# Designing a minibinder against a DUF1232 protein

A phenylalanine sits in a loop of the target, a DUF1232 domain-containing protein from Verrucomicrobiota, beside helices lined with leucines. A helical minibinder of 94 residues lies across this site. The structures and effects described here are a model's predictions, unverified by experiment.

Target sequence: MTAPMTAPQKRPGASGPSVPQTLDHYLSANHRDDIVGTLEYLERGSALVTPDAIQGLRRLRPALQAKIARIDSSDHLRQRLDLLALYFDEACRDGTTGTPPHCDVTFALLYFLKGFDRIPDSVPEIGLLDDALIVQTVLQRHATTLRAHWLRQRRSWPAEL

Starting binder: SNEILYEILKFIFKQVFKNVKKGISREESREIVKKAVLKKFGDYFNDSDDDKFNFMFLGSWDFLTAGDDDDYADSDVDDLFNIFLVNFLAYVNQ

Each variant is compared with the template, the best design so far. Swaps are always in the binder, and the contact partners named belong to the target.

## The hydrophobic face

Isoleucine 83, in the binder's fourth helix, packs against the target's Gly56, Leu60 and Leu110. Does swapping it to tyrosine weaken predicted binding?

Prediction: Yes, greatly. The model cannot place this variant with confidence. A long ring with a polar tip probably fits poorly between these leucines.

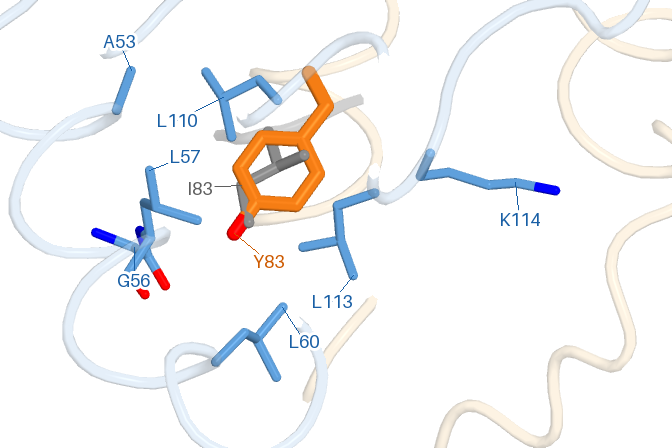
Isoleucine 83 (gray) to tyrosine (orange), with target residues including Gly56, Leu60 and Leu110 in blue. Only one of the repeated predictions is pictured each time, with dashes for its possible hydrogen bonds; the text counts only contacts that most of the models share.

Phenylalanine 55, in the third helix, rests on Leu23 and Val123. Is a variant with proline here predicted to bind more strongly or more weakly?

Prediction: Much more weakly, with no reliable pose. Proline removes the aromatic surface and, lacking a backbone NH, probably disrupts the helix too.

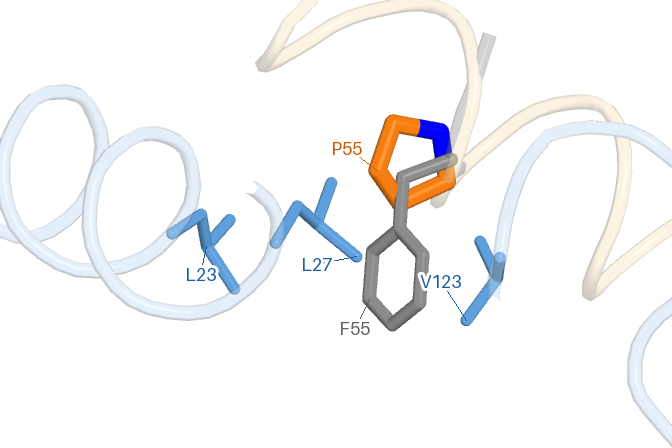
Phenylalanine 55 to proline, laid onto the template's pose beside target Leu23, Leu27 and Val123.

Loop residue Tyr72 lies against the target's Leu60, Ala63, Leu113 and Lys114. Is tyrosine 72 to phenylalanine likely to harm binding?

Prediction: No, it is likely neutral, and the template stays. The ring keeps all these partners but Ala63, suggesting that the hydroxyl adds little.

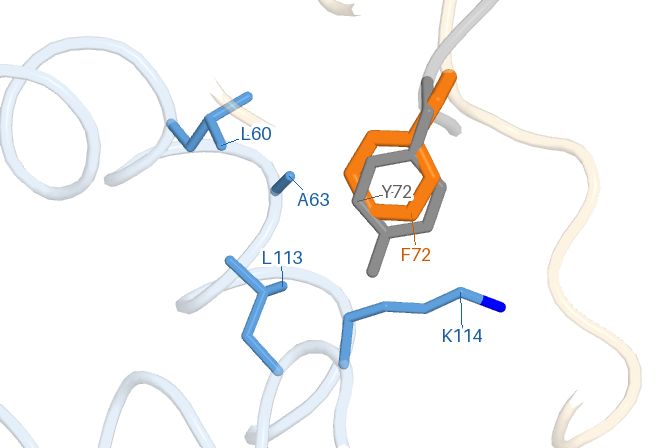
Tyrosine 72 to phenylalanine, with target Leu60, Ala63, Leu113 and Lys114.

## Along the target's Lys114 and Phe116

The binder's Ala66, also in a loop, makes a backbone hydrogen bond to Lys114. Is alanine 66 to serine expected to improve, impair or maintain binding?

Prediction: It likely impairs binding. The hydrogen bond survives, though the binder shifts. The contacts offer no clear explanation.

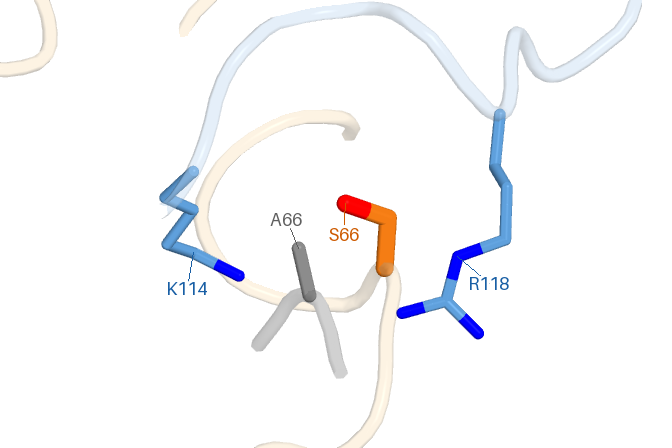
Alanine 66 to serine, with target Lys114 and Arg118.

Asparagine 87, in the fourth helix, hydrogen-bonds to the backbone of Leu110 and touches Phe116. Does swapping it to histidine make a weaker binder in the model?

Prediction: Yes, far weaker, and its placement becomes uncertain. A polar ring may lose the hydrogen bond without suiting the largely nonpolar surroundings.

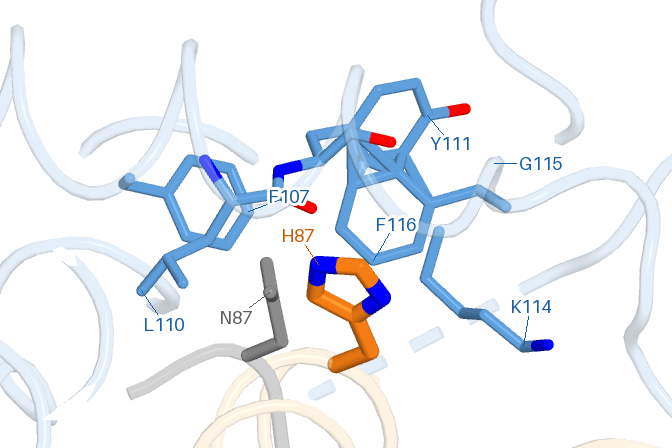
Asparagine 87 to histidine, with target Phe107, Leu110, Tyr111 and Phe116.

Next door, the binder's Phe88 packs against Phe116. Is the phenylalanine 88 to leucine variant expected to be stronger or weaker than the template?

Prediction: Much weaker. No dependable complex emerges. Leucine is still hydrophobic, so the ring's size or flatness may matter, at the interface or within the binder's fold.

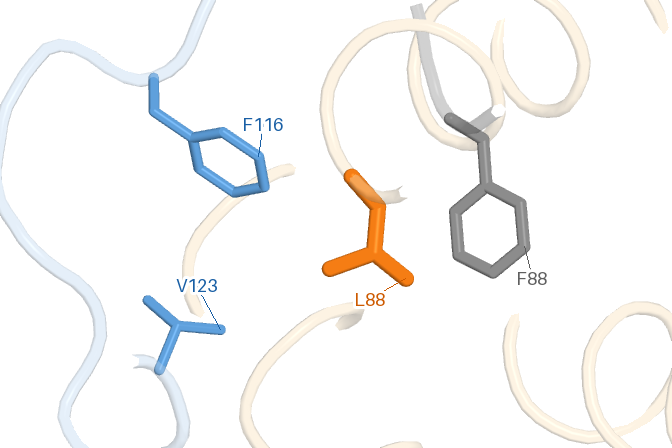
Phenylalanine 88 to leucine, with target Phe116 and Val123.

The template still has Asn87 against Leu110 and Phe116. Is asparagine 87 to arginine likely to be harmful?

Prediction: Yes, likely very harmful. The model finds no convincing arrangement. Burying a positive charge among nonpolar groups, close to Lys114, is plausibly costly.

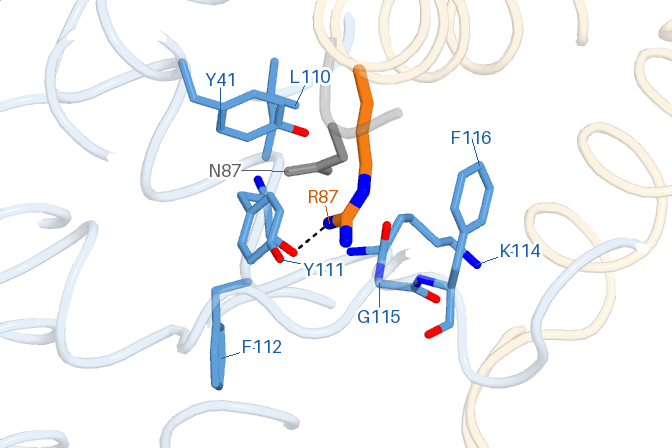
Asparagine 87 to arginine, with target Leu110, Tyr111, Lys114 and Phe116.

## The rim of the interface

One variant combines arginine 26 to glutamine, aspartate 51 to arginine, leucine 89 to tyrosine and tyrosine 91 to phenylalanine. In the template, Arg26 forms a salt bridge with Asp121, Asp51 has no lasting partner, Leu89 touches Leu48, and Tyr91 meets Phe116, Ile119 and Ile126. Should this set improve, impair or maintain predicted binding?

Prediction: It likely maintains binding and is not carried forward. The salt bridge disappears, Arg51 grazes Leu27, Tyr89 adds Val19, and Phe91 lies against Tyr26 and Phe116. Gains and losses may cancel.

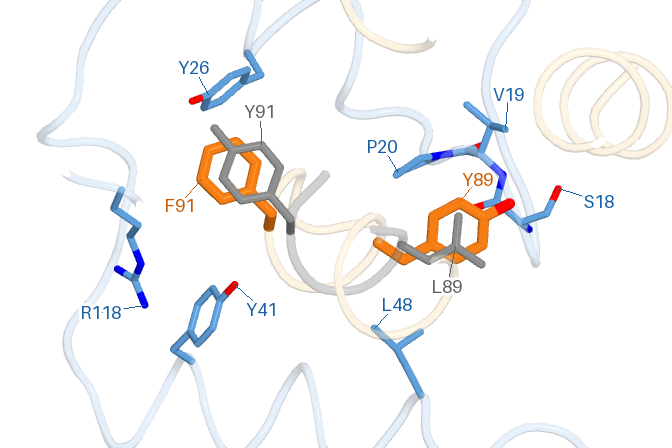
Tyrosine 91 to phenylalanine and leucine 89 to tyrosine, with target Val19, Tyr26, Tyr41 and Leu48.

Aspartate 79, in the fourth helix, sits against Gly56 and forms a salt bridge with Arg59. Does swapping it to glutamate weaken computed binding?

Prediction: Yes, severely, leaving no trustworthy pose. The charge is unchanged, so the extra length may be the problem in this close fit.

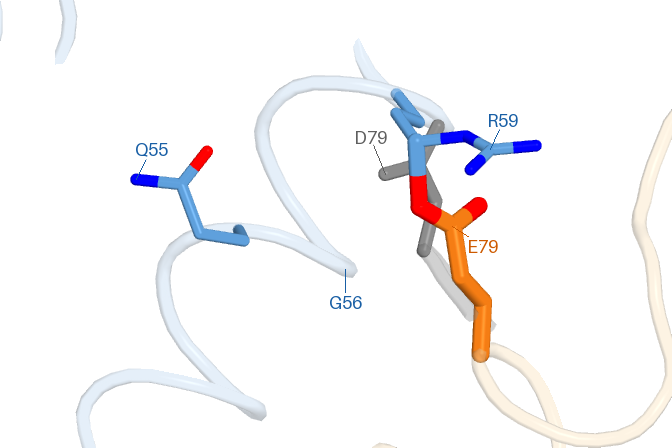
Aspartate 79 to glutamate, with target Gln55, Gly56 and Arg59.

At the end of that helix, Asn93 has a backbone hydrogen bond with the target's Arg44. Is the asparagine 93 to glutamine variant predicted to be stronger or weaker?

Prediction: Stronger, and it becomes the template. Gln93 both hydrogen-bonds to Arg44 and packs against it, probably thanks to its longer reach. The binder shifts, and its Tyr91 leaves Ile119.

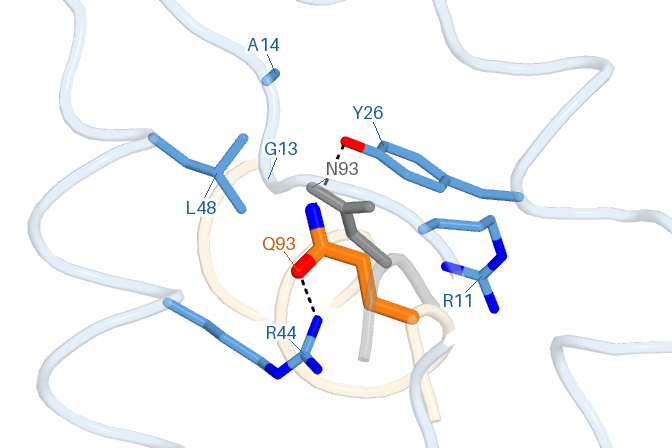
Asparagine 93 to glutamine, with the old binder laid onto the new pose near target Tyr26, Arg44 and Leu48.

## Loops and helix contacts

Another variant combines leucine 38 to lysine, alanine 66 to isoleucine, asparagine 87 to phenylalanine and glutamine 93 back to asparagine. In the template, Leu38 has no steady contact, Ala66 bonds to Lys114, and Gln93 holds Arg44. Asn87 now hydrogen-bonds to Tyr41 while touching Phe116. Is this combination likely to hurt binding?

Prediction: No, it is likely neutral, so the template stands. In a shifted pose, Phe87 nestles among Phe107, Leu110, Tyr111 and Phe116, while Ile66 keeps its bond and adds Phe116, Arg118 and Pro120. Lys38 stays clear, and Asn93 only brushes Arg44. New hydrophobic packing may offset that loss, but the effects cannot be separated.

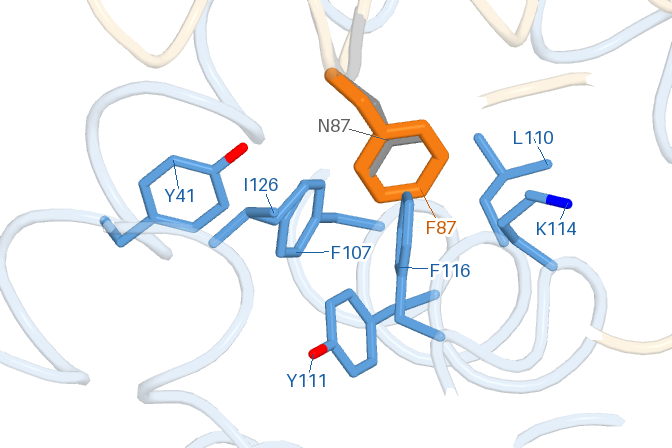
Asparagine 87 to phenylalanine, with target Phe107, Leu110, Tyr111 and Phe116.

Serine 48 lies in a binder loop with no steady hold on the target. Is swapping it to lysine expected to improve, impair or maintain binding?

Prediction: It likely impairs binding greatly. Lysine finds no partner either, but the binder moves, and its Asp76 and Asp79 leave Leu60. Contacts alone do not explain so large an effect.

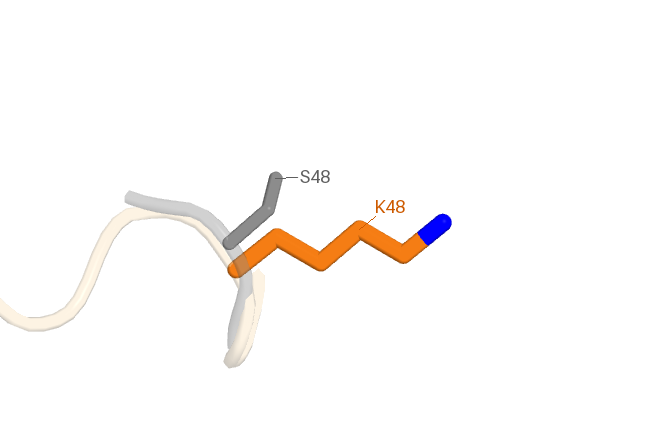
Serine 48 to lysine, with the old binder laid onto the new pose and no target residue near enough to draw.

Asparagine 2, in the first helix, hydrogen-bonds to the target backbone in the stretch containing Pro20, Gln21 and Asp24. Does asparagine 2 to alanine weaken predicted binding?

Prediction: Yes, it is weaker. Alanine touches those three residues but cannot make side-chain hydrogen bonds, which probably matter in this pose.

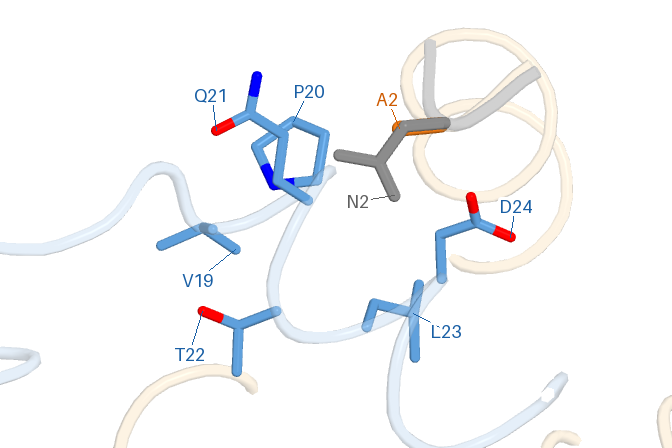
Asparagine 2 to alanine, with target Pro20, Gln21, Leu23 and Asp24.

## The fourth helix and the surface around the target's Phe107

The binder's Asn82 rests against Asp52. Is the asparagine 82 to proline variant modelled as stronger or weaker than the template?

Prediction: Far weaker. Proline touches Asp52 and Ala53, but the pose changes and the binder's Ala66 loses its bond to Lys114. Proline probably distorts the main binding helix.

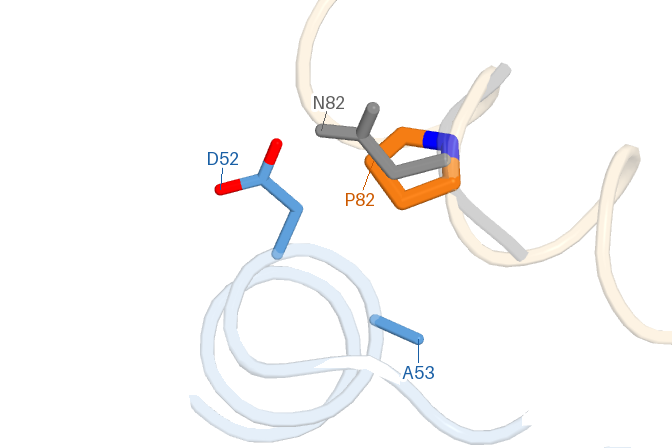
Asparagine 82 to proline, with target Asp52 and Ala53.

Asn87 remains hydrogen-bonded to Tyr41 and in contact with Phe116. Is asparagine 87 to leucine likely to be harmful?

Prediction: No, it is likely beneficial, and this becomes the template. Leucine gives up the hydrogen bonds and packs against Phe107, Leu110 and Tyr111. The pocket seems to prefer nonpolar groups, consistent with the tolerated variant carrying phenylalanine and the poor results for histidine and arginine.

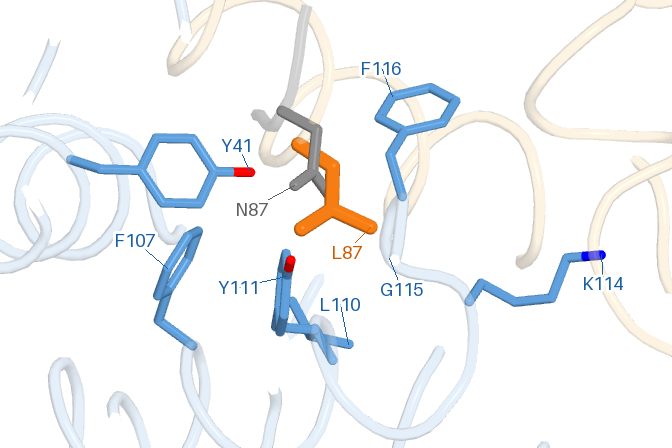
Asparagine 87 to leucine, with target Tyr41, Phe107, Leu110 and Tyr111.

A further variant joins asparagine 2 to alanine, aspartate 62 to lysine, glycine 67 to aspartate and alanine 90 to leucine. In the template, Asn2 bonds to the Pro20 backbone, Asp62 touches Phe116 and Pro120, and Gly67 has no regular partner. Ala90 meets Tyr41 and Arg44, with a backbone bond to the latter. Will these swaps improve, impair or maintain predicted binding?

Prediction: They likely improve it, and all are kept. The pose shifts, with Leu90 spanning Tyr41, Arg44, Gly45 and Phe107. Ala2 touches Pro20, Gln21 and Asp24, Lys62 keeps only Phe116, and Asp67 stays free. Fuller packing at position 90 may help, but no single swap can be credited, and Ala2 on its own was unfavorable in the previous template.

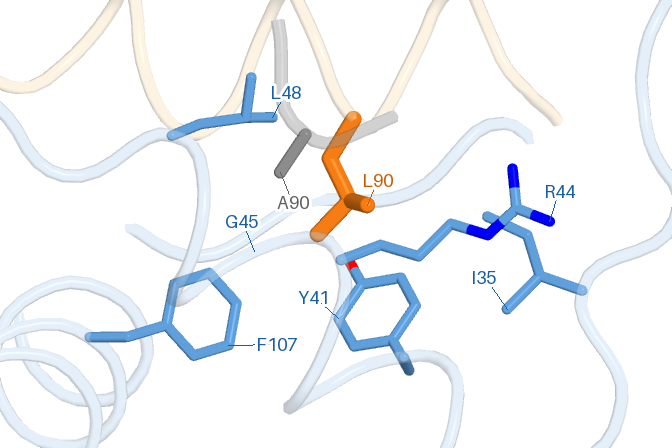
Alanine 90 to leucine, with target Tyr41, Arg44, Gly45 and Phe107.

## What this target wants

That last variant is the best overall, predicted to bind far better than the start through a confidently modelled interface. It carries Ala2, Lys62, Asp67, Leu87, Leu90 and Gln93.

Final binder: SAEILYEILKFIFKQVFKNVKKGISREESREIVKKAVLKKFGDYFNDSDDDKFNFMFLGSWKFLTADDDDDYADSDVDDLFNIFLVLFLLYVQQ

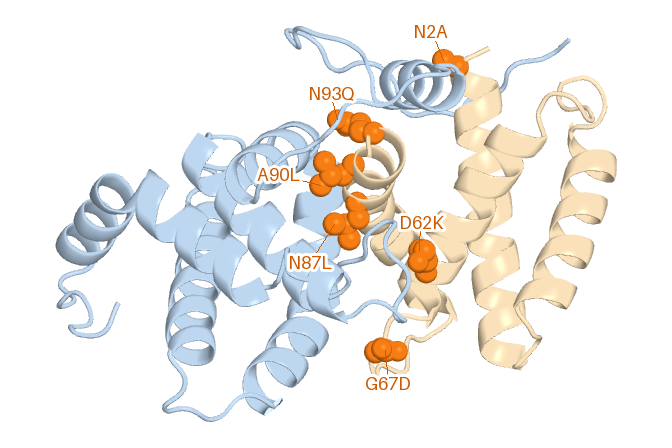
The final complex, with the target in pale blue, the binder in pale orange and side chains that differ from the start as orange spheres.

The predictions favor an intact fourth helix with a hydrophobic face. That means isoleucine at binder position 83 against the target's Gly56 and Leu110, and leucine at 87 against Phe107, Tyr111 and Phe116. Val86 and Leu90 extend this face, though neither is tested alone. Phenylalanines are favored at 55 and 88, both ending up against the target's Leu27, and either tyrosine or phenylalanine serves at 72.

At the rim, the model prefers a short aspartate at 79 for the target's Arg59 and a longer glutamine at 93 for Arg44.

The predictions argue against proline at helical positions 55 and 82, tyrosine at 83, histidine or arginine at 87, and serine at 66. They also caution against assuming that conservative or noncontacting swaps are safe, since glutamate at 79, leucine at 88 and lysine at 48 all fare very poorly.